The target is the putative pre-16S rRNA nuclease from the PVC group, or possibly one domain of it.

Target sequence: MRVLGLDYGERRIGAALSDELEVAAHPLPTIGQGEDVIEEIARLVAEREVGRIVVGLPLQMDGTEGIQARKVRGFAKRLRRRLPHVDVTTMDERLTTAQAHRALSEMGAGMRTRRADVDRMAAQIILQRHLDRAAAQRGVDGAEPPATPA

Starting binder sequence: MSEEEKELREKITRIENLHEEAVEELNSSKFDDKFVLEVLPEHLKKLKELVESGSVSISKLIKFANFIIDMFEEALKQ

Predicted complex (target, then binder):
Amino acid sequence: MRVLGLDYGERRIGAALSDELEVAAHPLPTIGQGEDVIEEIARLVAEREVGRIVVGLPLQMDGTEGIQARKVRGFAKRLRRRLPHVDVTTMDERLTTAQAHRALSEMGAGMRTRRADVDRMAAQIILQRHLDRAAAQRGVDGAEPPATPA
Amino acid sequence: MSEEEKELREKITRIENLHEEAVEELNSSKFDDKFVLEVLPEHLKKLKELVESGSVSISKLIKFANFIIDMFEEALKQ
Repeated sequence: MRVLGLDYGERRIGAALSDELEVAAHPLPTIGQGEDVIEEIARLVAEREVGRIVVGLPLQMDGTEGIQARKVRGFAKRLRRRLPHVDVTTMDERLTTAQAHRALSEMGAGMRTRRADVDRMAAQIILQRHLDRAAAQRGVDGAEPPATPA
Repeated sequence: MSEEEKELREKITRIENLHEEAVEELNSSKFDDKFVLEVLPEHLKKLKELVESGSVSISKLIKFANFIIDMFEEALKQ
């Protein structure tokens, strides 16, 4: 099964999807905010065989939760209610914007990076960090567990 | 050499050829194209490291190779 990474925003949700080995993250088109956003994500989950969702949690720099972090937790709660069999987690993203800008700078994008590109990169970075941490917890260098038996 | 080992080698060669094609054909001023040109070589590097470690079955490595191929091919399709 795959992992879906989400970067929650007031107007748009950045999205990224993993491969079946959960090694690599790739950006998807952004998801527009609207009354049916949970249903749109549920369709994506079914179509792409997603077993886990990771949502970026925008903590304040001192580690406390502000208004945006509380909105993300509410969003995650709605996802869990709609998708009770999908594991929905949050991940600290305080450094994600800096990582997105560093990655874009290394790609030669410079200071004229557009917000949509930052949103896509942020979602990809959130998901890739999750995948890398999961791989490290299983042991050395990307070893994957076998498929879950029945 | 098994048929799966041969197939994996062919997939890796395919990825390397797609990378060369992408460098020549994609527009590095576009975000999606630039992302492909910068990120997919890192995924190829991860694939090669997993092959050398021997810790992942060849059939799973072929699936990962196909994921990388699909991303290159989607970007080259305009």

All structures here come from a model, and the effects on binding are predicted from them rather than measured.

What does Phe35→Leu/Glu38→Asn do in the binder's second helix? The mutant is a better predicted binder. Phe35 lay against the target's His26, Pro27, Met121 and Gln124, whereas the smaller Leu meets Pro27, Arg120 and Met121. Asn38 touches target Met107, as Glu did. The binder shifts: its Val36 and Val39 reach target His26 and Pro27, and its Asp33 replaces Asp32 in a salt bridge with target Arg120. Less bulk may let the helix settle more closely, though either replacement could be responsible. Both are carried forward.

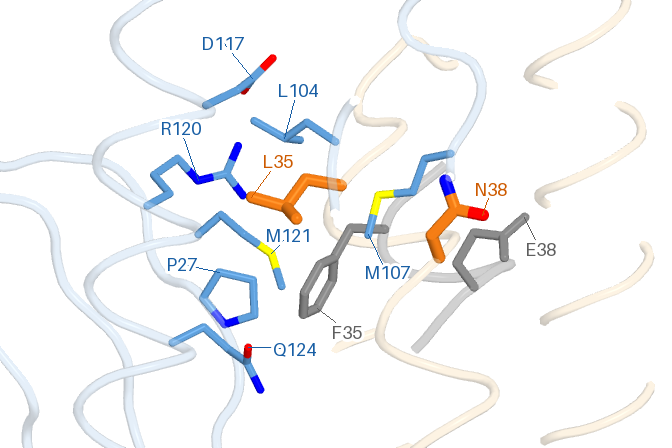
Phe35→Leu/Glu38→Asn near target Pro27, Met107, Arg120 and Met121, with old side chains gray, new ones orange and target residues blue. Each close-up shows one of several predicted models, with close polar atoms joined by dashes; the text counts only contacts that most of the models share.

How does Lys46→Arg/Lys60→Ile fare? Predicted binding is greatly reduced, and the model finds no convincing placement for the binder. Lys46, in the second helix, rested on target Val23 and Ala24, and Lys60, in the third, on target Leu21. Lysine's flexible stem may suit these nonpolar spots better than a broad Arg tip or a branched Ile. Both lysines stay.

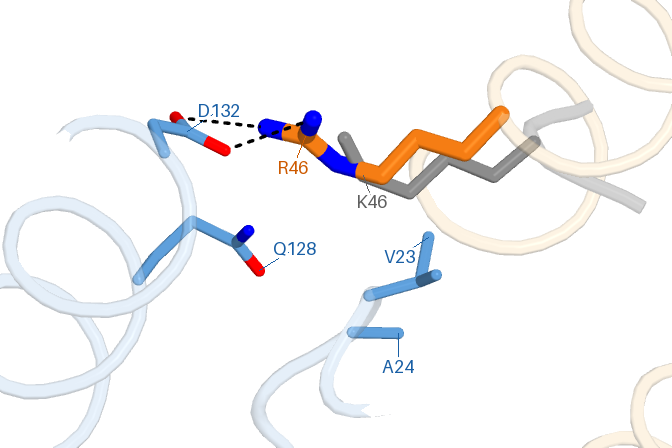
Lys46→Arg with target Val23, Ala24, Gln128 and Asp132.

What follows from His43→Asn/Lys63→Glu? This mutant is a much poorer predicted binder and is set aside. The binder's His43 lay against target Ala24 and His26, hydrogen-bonding to the latter, while Asn keeps only the Ala24 contact. In the third helix, Lys63 just grazed target Glu20, and Glu now puts one negative charge near another. The lost bond and the repulsion could both contribute.

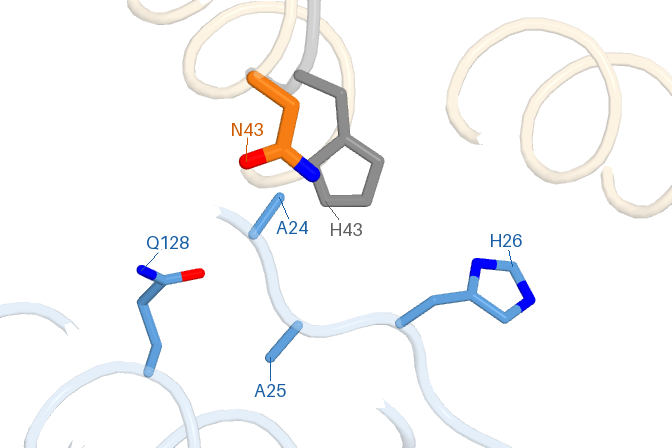
His43→Asn with target Ala24, Ala25 and His26.

And what of Asn38→Ser/Glu74→Trp? By the model, it is less likely to bind than the best design so far. Ser38 still touches target Met107. Near the end of the third helix, however, Trp74 trades Glu's salt bridge with target Arg48 for contact with target Pro29. That trade may be the cost, and a new hydrogen bond from binder His43 to the backbone of target Ala25 does not rescue the mutant.

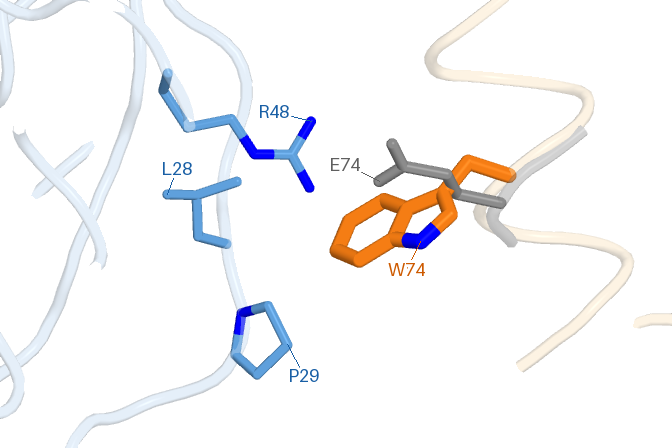
Glu74→Trp with target Leu28, Pro29 and Arg48.

How does the third helix take Lys60→Gln/Met71→Leu? Predicted binding is reduced, so neither is kept. Each new side chain retains its predecessor's partner, target Leu21 for Gln60 and target His26 for Leu71. Nearby, though, binder Phe67 loses touch with target Ser18 and His26. Perhaps branched Leu accommodates that neighboring ring less well than flexible Met, but the lost charge at 60 may also matter.

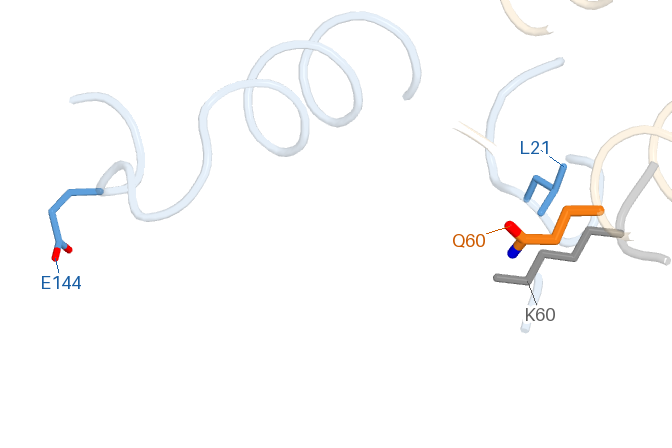
Lys60→Gln with target Leu21 and Glu144.

What happens with Val36→Ile/Phe64→Trp? The mutant is far less likely to bind, by the model, which cannot position it reliably. Binder Val36 sat against target His26, and Phe64, in the third helix, covered target Asp19, Leu21, Val23 and Ala24. Both replacements enlarge side chains already touching the target, so crowding is a plausible cause. The design stays as it was.

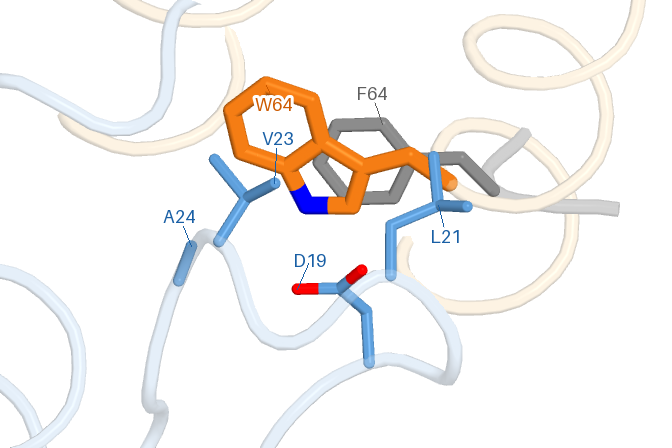
Phe64→Trp with target Asp19, Leu21, Val23 and Ala24.

Where does Lys46→Ile/Phe67→Ile lead? Predicted binding falls sharply, leaving no trustworthy arrangement of the two proteins, and the pair is dropped. Lys46 had touched target Val23 and Ala24, while the Phe67 ring spanned target Ser18, Asp19 and His26. Ile is hydrophobic, but it offers neither lysine's reach nor a flat aromatic face, and either lack could matter.

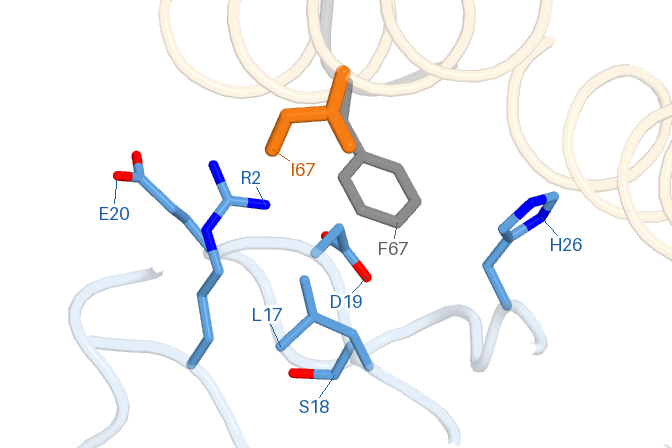
Phe67→Ile, with the mutant laid onto the earlier design's pose, near target Ser18, Asp19 and His26.

How about Asp33→His/Phe67→Leu? It is a far poorer predicted binder, with no dependable placement, and is discarded. His removes the negative charge with which Asp33, in the loop before the second helix, paired with target Arg120. Leu removes the ring that met target Ser18, Asp19 and His26. Both mutants lacking Phe67 fare badly, which suggests the ring matters, although each carries another replacement.

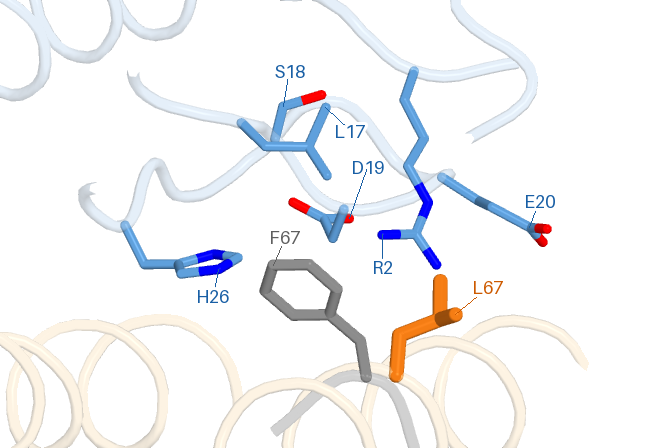
Phe67→Leu with target Ser18, Asp19 and His26.

What comes of Arg9→Gln/Pro41→Thr? Predicted binding is greatly improved. Neither position, 9 in the first helix or 41 in the second, touches the target steadily before or after. Binder Leu35 moves from target Arg120 toward Leu104 and Asp117, and binder Val36 and Leu50 lose contacts, none of which clearly explains the gain. Proline interrupts a helix's backbone hydrogen bonds, so removing it may help the binding helix take shape, though Gln9 could contribute. This becomes the best design so far.

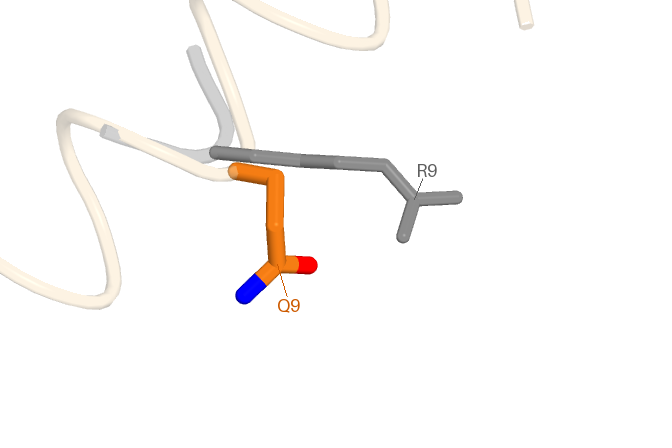
Arg9→Gln, with no target residue close enough to draw.

What is the effect of Asp32→Trp/Met71→Leu? The model makes this mutant much less likely to bind, and it is not kept. Loop residue Asp32 only brushed target Arg114, whereas Trp presses on target Pro27 and Arg120. The binder shifts, and its Asp33 loses the salt bridge to that arginine, so the large ring may gain contacts at a neighbor's expense. Leu71 keeps target His26, but binder Phe67 loses it, as in the earlier Leu71 mutant.

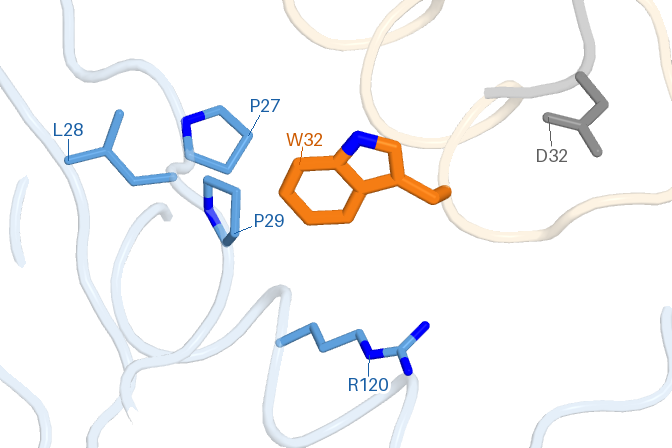
Asp32→Trp, with the old binder laid onto the new pose, near target Pro27 and Arg120.

How does the second helix respond to Val36→Ser/Val39→Ala? Predicted binding is improved. Val36 made only glancing contact with target His26, Pro27 and Arg120, but Ser hydrogen-bonds to Arg120. Ala39 retains target Pro27 while giving up Val's contact with His26. Binder Leu35 leaves target Leu104 and gains Met107 and Arg120. Small side chains seem to suit this close approach, with the hydroxyl adding a partner for the arginine. The two replacements are carried forward together.

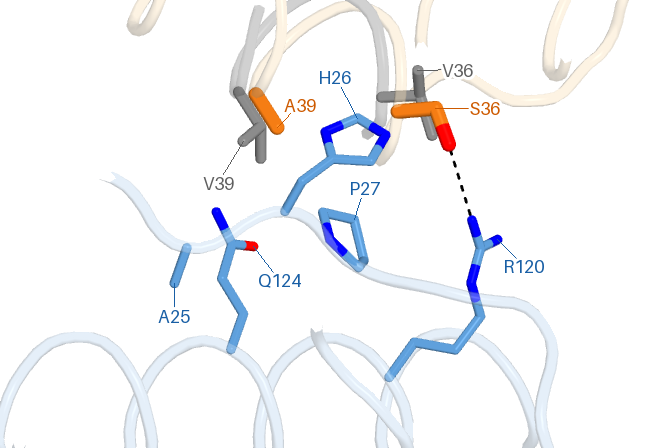
Val36→Ser/Val39→Ala with target His26, Pro27 and Arg120.

What does Glu25→Asp/Asp32→Lys bring? Predicted binding is essentially unchanged, so neither is adopted. Position 25, in the first helix, has no steady target partner with either acid. Asp32 forms a salt bridge with target Arg114 in the best design so far, and Lys loses it without finding another contact. That bridge appears dispensable.

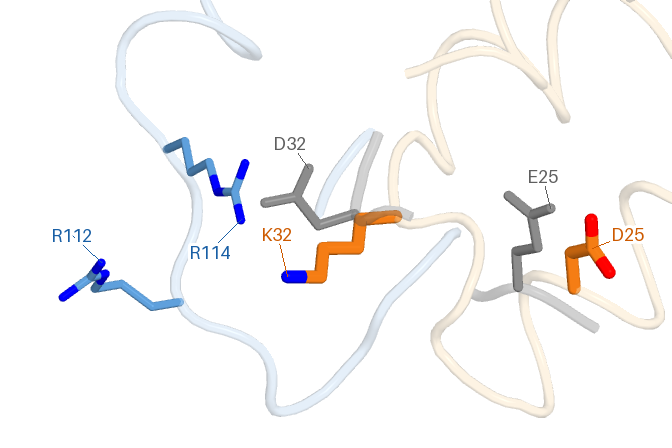
Glu25→Asp/Asp32→Lys with target Arg112 and Arg114.

How does Asn17→Lys/Glu42→Gly compare? It is about as good a predicted binder, and the design is left alone. These positions, in the first and second helices, make no lasting target contact in either form. Glycine tends to loosen helices, but no cost is apparent here.

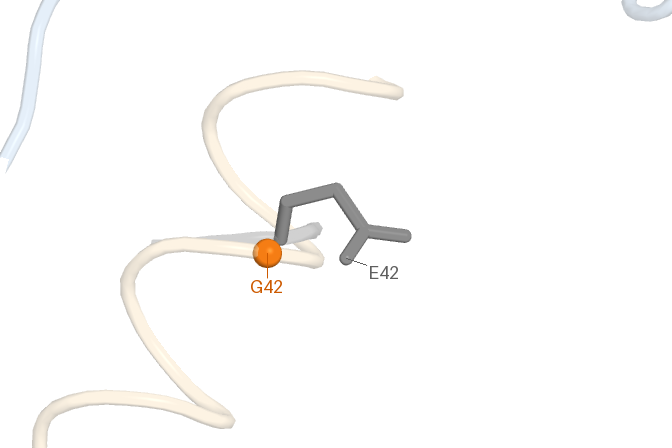
Glu42→Gly, with no target residue within drawing range.

What about Glu20→Lys/Asp70→Met in the binder? By the model, it is about equally likely to bind, and it is not adopted. Position 20, in the first helix, stays clear of the target. In the third helix, Met70 grazes target Arg2 and Arg48 where Asp had no steady contact, a touch probably too light to matter.

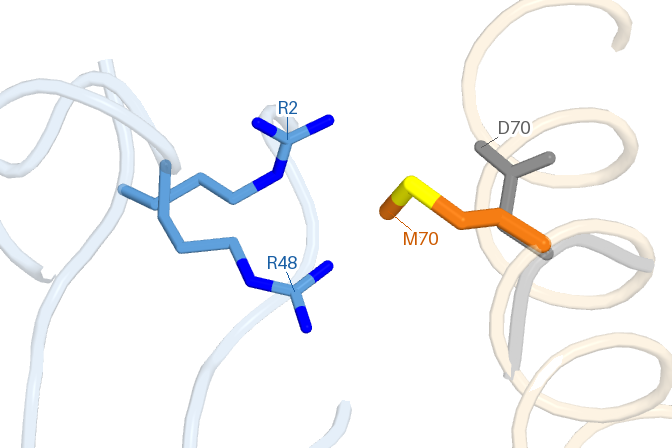
Asp70→Met with target Arg2 and Arg48.

What does the first helix make of Glu10→Arg/Ile15→Ala? Predicted binding holds about level, and the earlier design stands. Neither position engages the target before or after, which may explain why reversing a charge and trimming a hydrophobic side chain do so little. Binder Leu35 loses target Asp117 without evident penalty.

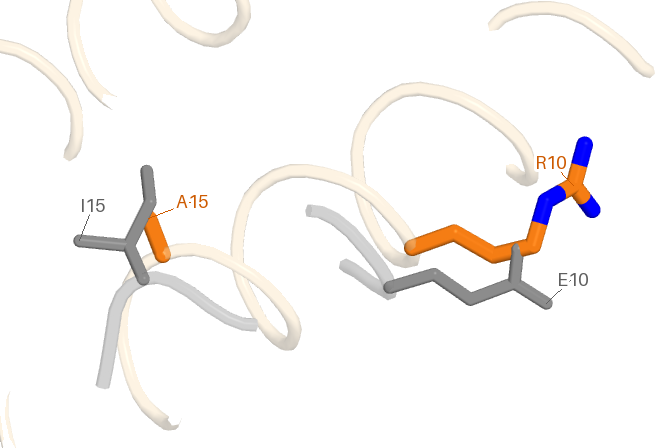
Glu10→Arg/Ile15→Ala, with no target residue near enough to show.

How does Ser36→Leu/Phe64→Asn turn out? The mutant is a much poorer predicted binder and is set aside. Leu36 exchanges the hydrogen bond to target Arg120 for contact with His26 and Pro27. Asn64 hydrogen-bonds to target Asp19 and touches Leu21, but abandons Val23 and Ala24, while binder Leu40 and His43 lose their packing against target His26. A small polar group probably covers that nonpolar patch poorly. Still, both Phe64 mutants also enlarge position 36, so the effects cannot be separated.

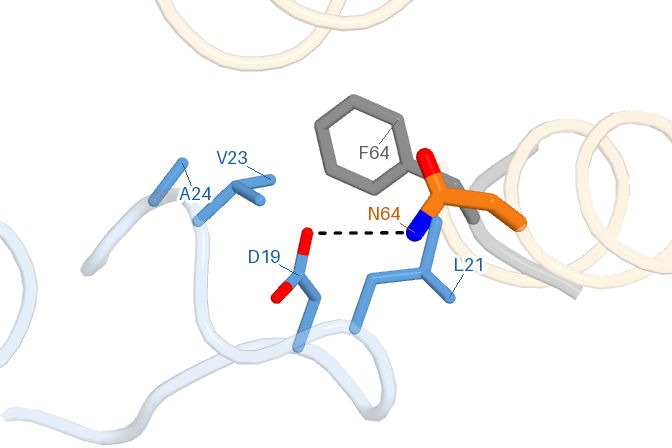
Phe64→Asn with target Asp19, Leu21, Val23 and Ala24.

What results from Met1→Pro/Lys45→Glu? Predicted binding is much the same, and neither is kept. Old and new side chains, at the binder's N-terminus and in its second helix, lack steady target partners. Binder Leu35 slips away from target Met107, apparently at little cost.

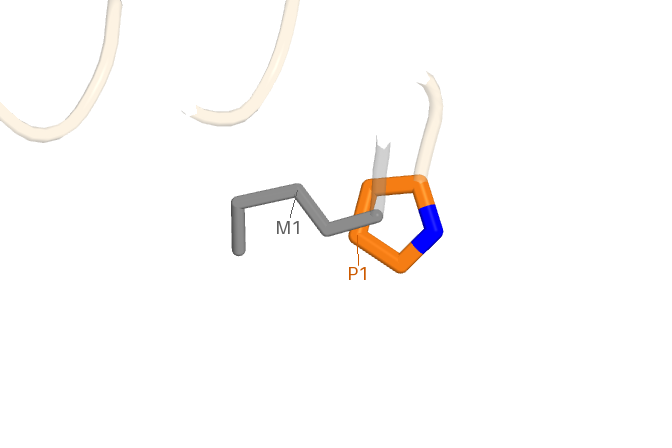
Met1→Pro, with no target residue close enough to draw.

And how does Gly54→Asp/Ser57→Leu do? The mutant is about as likely to bind, by the model, and is not adopted. Both positions lie in the loop between the second and third helices and have no regular target contact before or after, which fits the lack of effect.

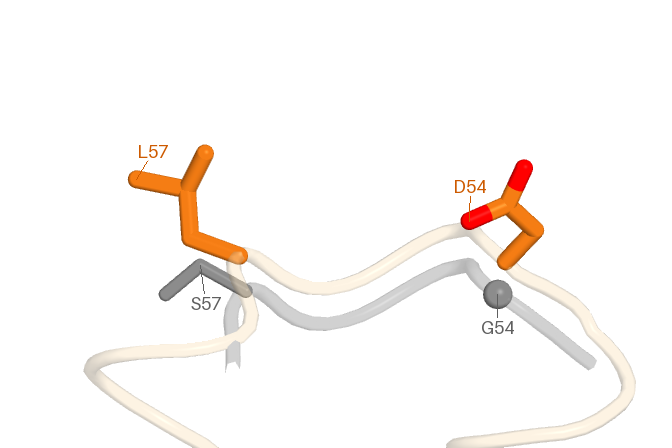
Gly54→Asp/Ser57→Leu, with no target residue nearby to show.

The best design overall carries Arg9→Gln/Phe35→Leu/Val36→Ser/Glu38→Asn/Val39→Ala/Pro41→Thr. It is a far better predicted binder than the starting design, and the model is confident of its interface.

Final binder sequence: MSEEEKELQEKITRIENLHEEAVEELNSSKFDDKLSLNALTEHLKKLKELVESGSVSISKLIKFANFIIDMFEEALKQ

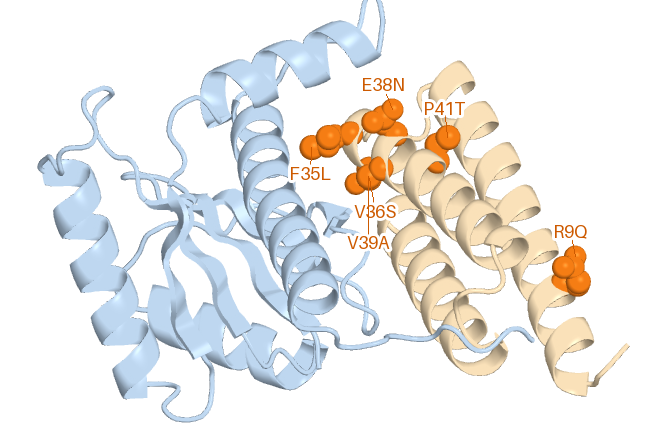
The whole final complex, with the target pale blue, the binder pale orange and the side chains that differ from the start as orange spheres.

What does this target want from a binder? Because replacements came in pairs, each preference is an inference. Along the second helix, the predictions favor modest side chains: Leu35 against target Pro27, Met107, Asp117, Arg120 and Met121, Asn38 beside target Met107, Ser36 hydrogen-bonding to target Arg120, and Ala39 over target Pro27. They also favor the Gln9 and Thr41 combination, possibly because it frees the second helix of proline.

Around target residues 18 to 26, the predictions favor keeping rings and flexible side chains. Binder His43 hydrogen-bonds to target His26, which binder Leu40, Phe67 and Met71 also touch. Binder Phe64 covers target Asp19, Val23 and Ala24, and Lys60 rests on target Leu21. At the edges, the favored designs keep the acids Asp33 and Glu74 opposite target Arg120 and Arg48.

The predictions argue against Trp at binder positions 32 and 74, anything larger than Val at 36, Leu at 71, an acid at 63 near target Glu20, and the replacements tried for Lys46, Phe64 and Phe67. Most changes away from the interface leave predicted binding where it was.